Antibody Fv variants against bacterial cytidine deaminase

This site on bacterial cytidine deaminase posed a problem of polar recognition. Its strands, loops and helices mixed acidic side chains with basic ones and small nonpolar patches, and a binder covering such groups has to compensate for the water they lose. All structures and binding outcomes described here were computed, and none was measured.

Target sequence: METKELINIALKARENAHAPYSNFKVGAAILCSSGKVYTGSNVESSSYGLTICAERVALVKALSEGETDFESIAVVSTPGASPCGACRQLLWDYTKDIPVYLSDLKMNFVERKLSVLLPYPFDNSQLISTNER

Starting Fv: VH: EVQLVQSGAEVKKPGSSVKVSCKASGYTFRNGRISWVRQAPGQGLEWMGEINPKDGITYYAQKFQGRVTITADESTSTAYMELSSLRSEDTAVYYCARVGPNPRSGLLYWGQGTLVTVSS VL: NFMLTQPHSVSESPGKTVTISCTRSSGDIGYLYVQWYQQRPGSAPTTVIYMDSRRLSGVPDRFSGSIDSSSNSASLTISGLKTEDEADYYCQSGEYTTNTRVFGGGTKLTVL

Backbone model:
């Protein structure tokens, strides 16, 4: 699947965003090694701890459908914003070092390895050393 | 199972052209780029170019720009590489390879190779 | 344009570990993906590592790939070396703005 193809899928997914509080709409599309694509859009709650980002929706849909291996992810918003720290960490936990395409609404995009966006990821070795219960 | 089966060996004279075929099976042909790589005797691998079969868009190494033409026929799941104005230094094994689902994932499956010998 | 530089040859005994380097001459390798291909004598290349560190299905877990941004290099590491690992190994990276690919010069691995 070509890079701009995946971005366009994410752009269309953005149309389903539910962002009544911020009006910041995000769409995401994750490509699996199977060739399947899963989409997400952000859903805001008045309890902001319950807000879920587009890339998290896309990833958890794919994982819950049995996908285990991922190739790339596109994230589309008006400014072409980076994923938040929590979403970067969740992506790292399950996808490792995939290319992340960050696009505006006009298909102007940048490509970054996930490791560049999250150079010091939290991992299980840290949990083992700090989780002495 | 992904397979790439190439046409047979060819002997060519300098100044002529050669067209090597690469028939793909075991996957949806339009969903992955096909790349062409050559290897002269005793030498390393050299990337020539590739095609996206879905839209016919091609990319060429600068060294081969103007001499190489890469095409794809979706109806037969076959890619072609044509090299014109052949010289003796074009004697090589020519490989096709399928690019992975992501264009950054590299050349995941390789054809068996086609020996092209250019001699007078 | 850039080059990928590999040692011409490496050798090691069965059961040991060998590392093959691939140094990029310009541009940050940390922003690009590196692949590794194995070519046994008389055979077509096969893919062992793609996207820096991923093994292709069927490749033994004793093959691993890594990136070192500080030296602008990639490495292929083969542990528990077997005589069947004797082959030529090529790294490959790309220039994404031009959609082009470049191979390293290749490394001959001898298993003594």
């Amino acid at each position: 699947m070509e890079t701009k193809e995946l971005i366009n899928i994410a752009l269309k997914a953005r149309e389903n965003a539910h962002a009544p509080y911020s009006n910041f709409k995000v769409g995401a599309a994750i490509l699996c090694s199977s060739g399947k694509v899963y989409t997400g859009s952000n859903v805001e709650s008045s309890s902001y701890g319950l807000t879920i980002c587009a890339e998290r929706v896309a990833l958890v849909k794919a994982l819950s459908e049995g996908e285990t291996d991922f190739e790339s992810i596109a994230v589309v918003s008006t400014p072409g914003a980076s994923p938040c720290g929590a979403c970067r960490q969740l992506l790292w936990d399950y996808t490792k070092d995939i290319p992340v395409y960050l696009s505006d609404l006009k298909m102007n995009f940048v490509e970054r390895k996930l490791s560049v966006l999250l150079p010091y990821p939290f991992d299980n070795s840290q949990l083992i050393s700090t989780n002495e219960r | 199972e992904v397979q790439l089966v190439q046409s047979g060996a060819e002997v060519k004279k300098p100044g002529s052209s050669v067209k090597v075929s690469c028939k793909a099976s075991g996957y949806t042909f339009r969903n992955g780029r096909i790349s062409w790589v050559r290897q002269a005797p005793g030498q390393g691998l050299e990337w020539m170019g590739e095609i996206n079969p879905k839209d016919g868009i091609t990319y060429y190494a600068q060294k081969f720009q103007g001499r190489v033409t890469i095409t794809a026929d979706e109806s037969t799941s076959t890619a072609y590489m044509e090299l014109s104005s052949l010289r003796s230094e074009d004697t090589a094994v020519y490989y096709c390879a399928r690019v992975g689902p992501n264009p950054r994932s590299g050349l995941l499956y390789w054809g068996q190779g086609t020996l092209v010998t250019v001699s007078s | 344009n850039f080059m990928l530089t590999q040692p011409h040859s490496v050798s090691e005994s069965p059961g040991k570990t060998v590392t093959i380097s691939c140094t990029r001459s310009s541009g940050d390798i940390g922003y690009l993906y590196v692949q590794w291909y194995q070519q046994r004598p008389g055979s077509a290349p096969t893919t062992v590592i793609y996207m820096d560190s991923r093994r292709l299905s069927g490749v033994p877990d004793r093959f691993s790939g890594s990136i070192d941004s500080s030296s602008n290099s990639a490495s292929l590491t083969i542990s528990g070396l077997k005589t069947e690992d004797e082959a030529d190994y090529y790294c490959q990276s790309g220039e994404y703005t031009t959609n082009t690919r470049v191979f390293g010069g290749g490394t001959k691995l001898t298993v003594l």

Binder residues carry H: for the heavy chain or L: for the light chain, and unprefixed residues belong to the target. Numbering is sequential along each chain.

Step 1 combined H:D55Y, H:G100R and L:Y31E, and predicted affinity increased greatly over the start. Neither heavy-chain position had held a steady contact. Now H:Y55 in CDR-H2 lay against E5 and hydrogen-bonded to it, while H:R100 in CDR-H3 formed a salt bridge with E71 and a hydrogen bond to S33. In CDR-L1, L:E31 gave up the tyrosine's packing against R112 and V116. Removing an acid near E5 and adding a base near E71 plausibly outweighed that loss, although no change was isolated. This variant became the current lead.

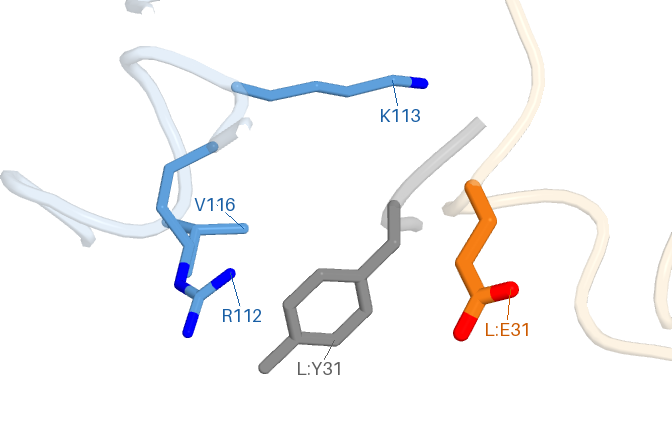
L:Y31E near R112, K113 and V116, with the old side chain gray, the new one orange and target residues blue. Only one of the repeated predictions is pictured each time, with dashes for its possible hydrogen bonds; the text goes by what most predictions agree on, which may be fewer bonds.

Step 2 paired L:I29F with L:Y33N in CDR-L1 and was far inferior by the score. L:I29 had only grazed K113, but L:Y33 had rested against P99, E111 and K113 and hydrogen-bonded to E111. The variant could not be placed reliably on the target. Asparagine may have been too small to replace the ring, or phenylalanine may have distorted the loop. Both changes were dropped.

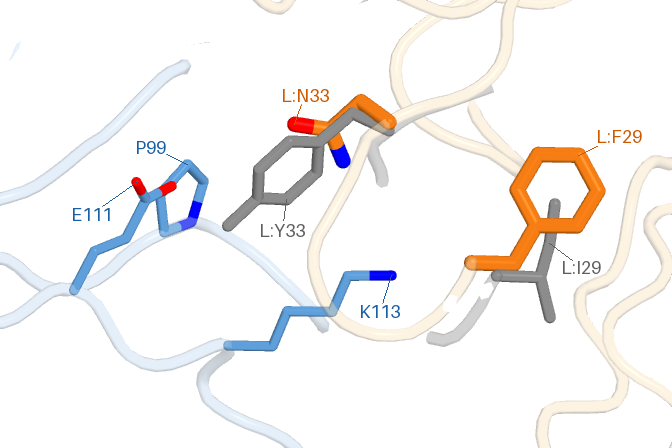
L:Y33N and L:I29F, overlaid on the earlier pose, with P99, E111 and K113.

Step 3 introduced L:G30Y, which left predicted affinity about the same. The tyrosine preserved the glycine's backbone hydrogen bond to K113, added a hydrogen bond to S115 and packed against V116. These extra contacts brought no clear benefit, and glycine was retained.

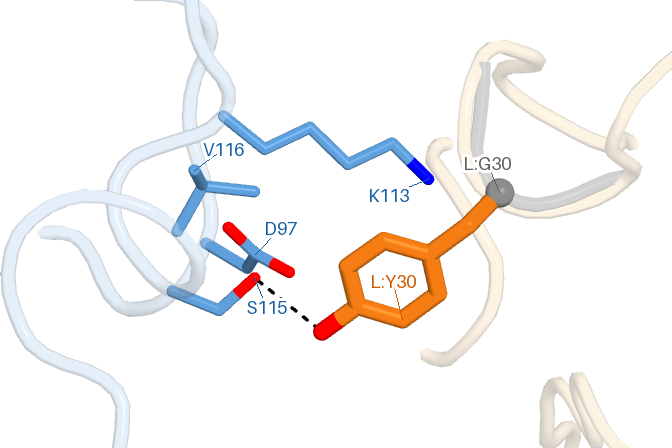
L:G30Y with D97, K113, S115 and V116.

Step 4, H:R100P, was predicted to diminish binding. Proline only brushed E71, losing the arginine's salt bridge there and its hydrogen bond to S33. The bonds from H:R104 to T3 and H:S105 to E71 also disappeared, and new contacts at E2 and S34 did not compensate. This suggested that a long, positive side chain suited the position, though proline may also have strained CDR-H3. Arginine stayed.

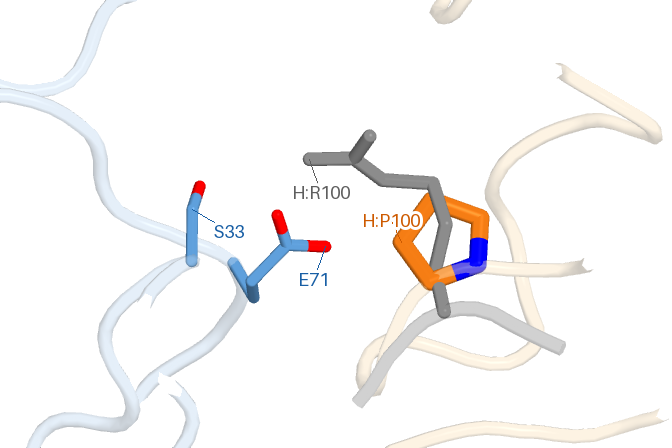
H:R100P beside S33 and E71.

Step 5 brought together H:R33Y, H:P103R and L:R54Q, and was level with the current lead by the score. In CDR-H1, H:Y33 exchanged a salt bridge with E2 for hydrogen bonds to E2 and the M1 backbone. H:P103 had been in marginal contact with M1 and E2, and its replacement found no steady partner. In CDR-L2, L:Q54 lost the hydrogen bonds to the F70 and T95 backbones. New contacts with E2 from H:I57 and H:Y59 may have helped offset the losses. Nothing was carried forward.

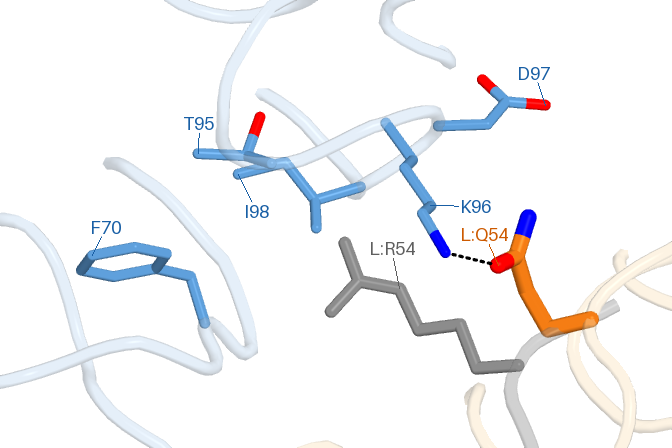
L:R54Q with F70, T95, K96, D97 and I98.

In step 6, with L:L32Y, L:M51R and L:R54Q, predicted affinity decreased. L:Y32 lost the leucine's backbone hydrogen bond to K113, and L:Q54 again let go of F70 and T95. L:R51 gained a salt bridge with E71 and a hydrogen bond to the F70 backbone, but surrendered methionine's packing against E71, I98 and P99. The new polar contacts apparently did not repay the combined losses, and the current lead stood.

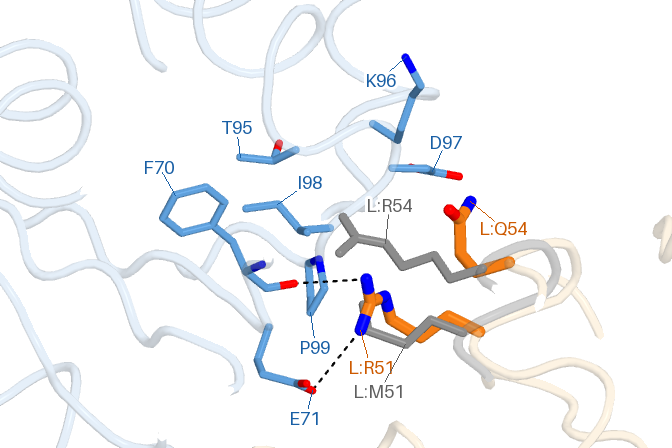
L:M51R and L:R54Q among F70, E71, T95, I98 and P99.

Step 7, H:N52D with H:P103S, was predicted to diminish binding sharply. H:N52 had hydrogen-bonded to E2, whereas H:P103 had scarcely reached the target. No dependable bound structure emerged. Aspartate would put a negative charge beside E2 in place of a hydrogen-bond donor, a plausible cause, though serine could also have loosened CDR-H3. Neither change was kept.

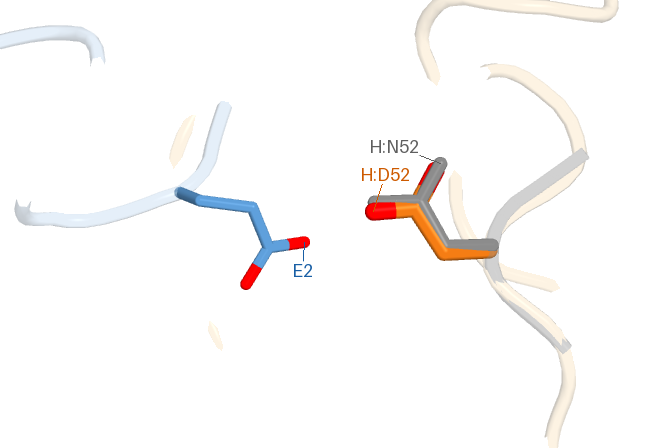
H:N52D beside E2, overlaid on the earlier pose.

Step 8, H:N102D, was predicted to boost binding. The asparagine had packed against E71 and bonded to its backbone. The aspartate bonded to E71 through its own backbone, packed against S72, and hydrogen-bonded to S72 and Y101. Nearby, H:R104 gained packing against P99 and Y101 and a hydrogen bond to Y101. An acid probably suited this spot because the target offered hydroxyl donors, and it may also have helped position H:R104. The variant became the current lead.

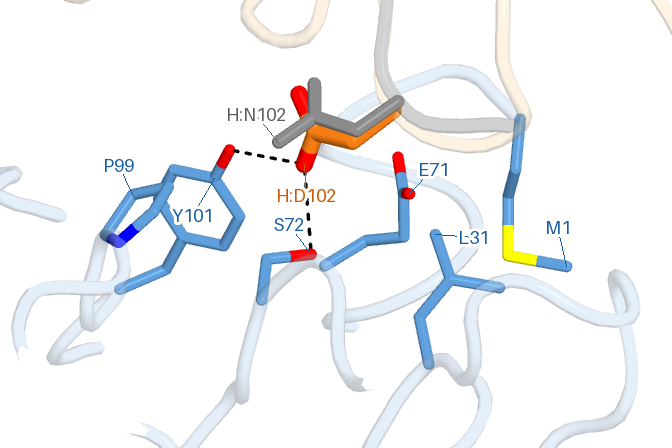
H:N102D with E71, S72, P99 and Y101.

Step 9 placed H:P101Y, H:D102V and H:R104H in CDR-H3, and predicted affinity decreased steeply. H:Y101 kept the proline's backbone hydrogen bond with M1 and its packing against L31, S33, G35 and E71. H:V102, however, merely leaned on E71. H:H104 held only a hydrogen bond to E111, where arginine had formed a salt bridge and also reached T3, P99 and Y101. The loss of this polar network seemed the likeliest cause, and the variant was set aside.

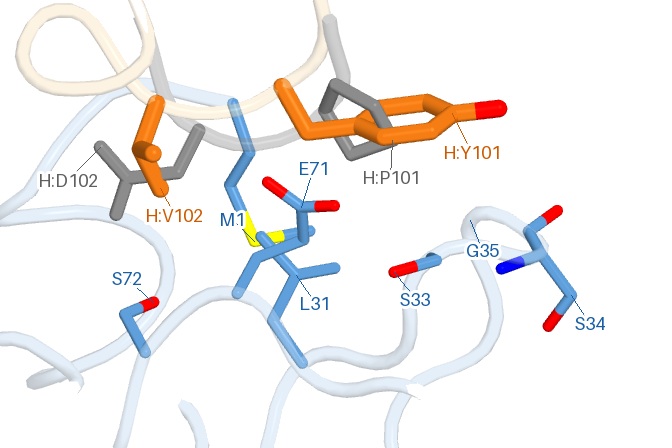
H:P101Y and H:D102V with M1, L31, S33, G35, E71 and S72.

Step 10 made the single change L:R54M and was far inferior by the score. Arginine had hydrogen-bonded to the F70 and T95 backbones, which a methionine side chain is ill suited to do, and the variant's placement was uncertain. Yet glutamine had lost those bonds in step 5 without a net penalty. Its polarity or the different residues elsewhere may have mattered, so the bonds alone did not explain the result. L:R54 stayed.

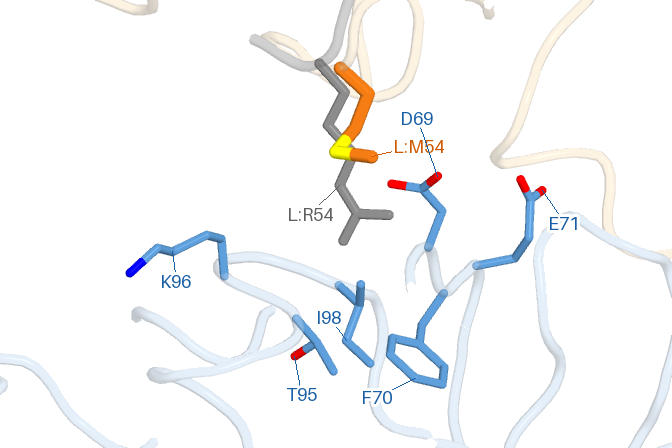
L:R54M, overlaid on the earlier pose, near D69, F70, E71 and T95.

Step 11 joined H:D102W to L:R54L and was predicted to diminish binding greatly. There was no trustworthy pose to inspect. Tryptophan probably crowded the space where aspartate had bonded to S72 and Y101, and leucine offered no side-chain donor for F70 or T95. Their effects could not be separated, and both were discarded.

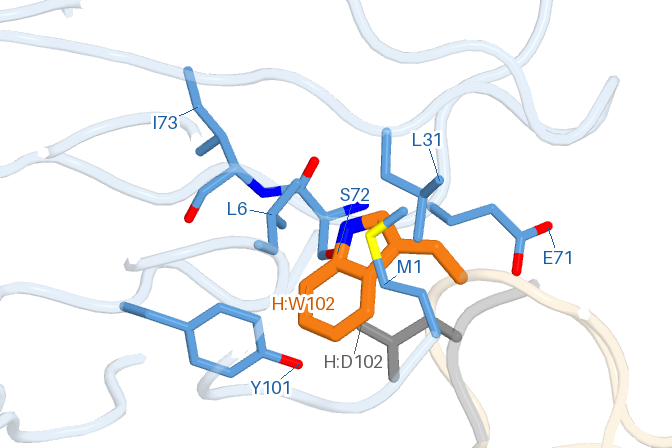
H:D102W, overlaid on the earlier pose, with L31, E71, S72 and Y101.

In step 12, H:R33Y was made alone, and predicted affinity decreased sharply. The change removed the charge that had paired with E2, and the complex could not be modelled with confidence. The same tyrosine had been tolerated in step 5, alongside other changes and before H:N102D, so its effect seemed to depend on context. Arginine was retained.

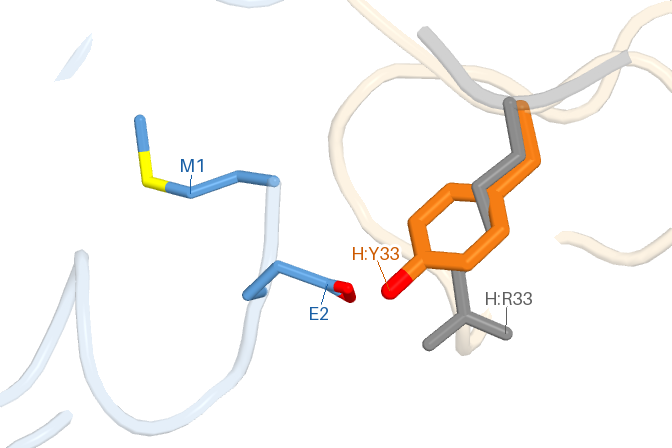
H:R33Y beside M1 and E2, overlaid on the earlier pose.

Step 13, H:Y55F with H:R104G, was greatly inferior by the score. In the current lead H:Y55 packed against E5, a role phenylalanine could plausibly fill. Glycine, by contrast, removed the whole side chain that had engaged T3, P99, Y101 and E111. That made H:R104G the stronger suspect, though the changes came together and gave no reliable structure. Neither was adopted.

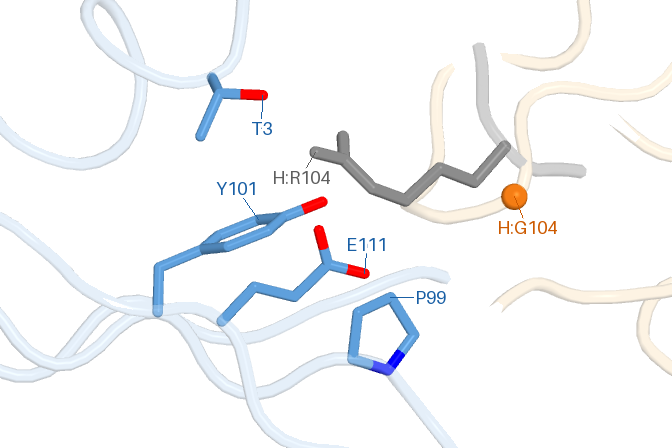
H:R104G, overlaid on the earlier pose, with T3, P99, Y101 and E111.

Step 14 combined H:N31Y with L:M51L and was superior by the score. H:N31 had grazed M1, and the tyrosine made no lasting contact. L:L51 packed against P99, as methionine had. Elsewhere, L:Y33 gained packing against E111 and L:R54 gained a salt bridge with D69. The changed residues' own contacts did not explain the gain, which may have come from their neighbours settling differently. Both changes entered the current lead.

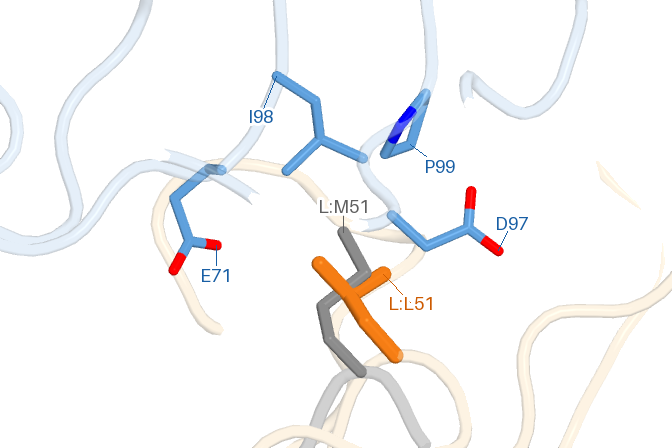
L:M51L with E71, D97, I98 and P99.

The best design overall was that of step 14, far superior to the start by the score and with a confidently modelled interface. It carried H:N31Y, H:D55Y, H:G100R, H:N102D, L:Y31E and L:M51L.

Final Fv: VH: EVQLVQSGAEVKKPGSSVKVSCKASGYTFRYGRISWVRQAPGQGLEWMGEINPKYGITYYAQKFQGRVTITADESTSTAYMELSSLRSEDTAVYYCARVRPDPRSGLLYWGQGTLVTVSS VL: NFMLTQPHSVSESPGKTVTISCTRSSGDIGELYVQWYQQRPGSAPTTVIYLDSRRLSGVPDRFSGSIDSSSNSASLTISGLKTEDEADYYCQSGEYTTNTRVFGGGTKLTVL

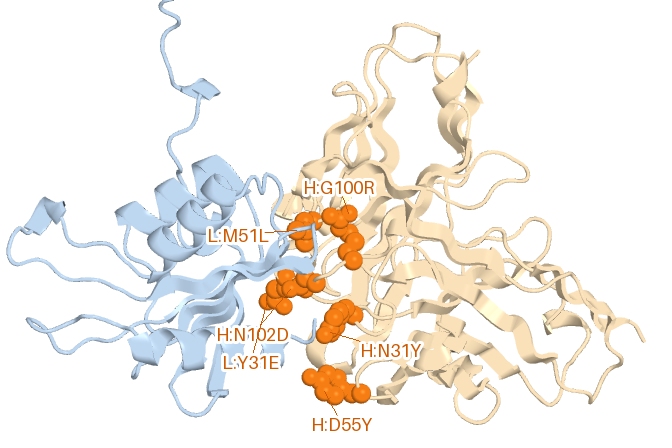
The whole final complex, with the target pale blue, the binder pale orange and side chains that differ from the start as orange spheres.

The predictions favored a binder that met the target's acids with positive charges and hydrogen-bond donors: H:R33 and H:N52 at E2, H:K54 and H:Y55 at E5, H:R100 at E71, H:R104 at E111, and L:R54 at D69 and the F70 and T95 backbones. Binder acids fitted where the target supplied donors, with H:D102 at S72 and Y101 and L:D52 at K113. Packing came from H:P101 against L31 and from the aromatic L:Y33 and aliphatic L:L51 against P99, while the CDR-L1 backbone held K113.

The predictions disfavored proline at H:100, a nonpolar side chain at L:54 and tyrosine alone at H:33. Less certainly, because the changes came in groups, they argued against an acid at H:52, hydrophobic residues at H:102, and shorter side chains at H:104 or L:33. Added bulk at L:30 gave no predicted advantage despite its extra contacts.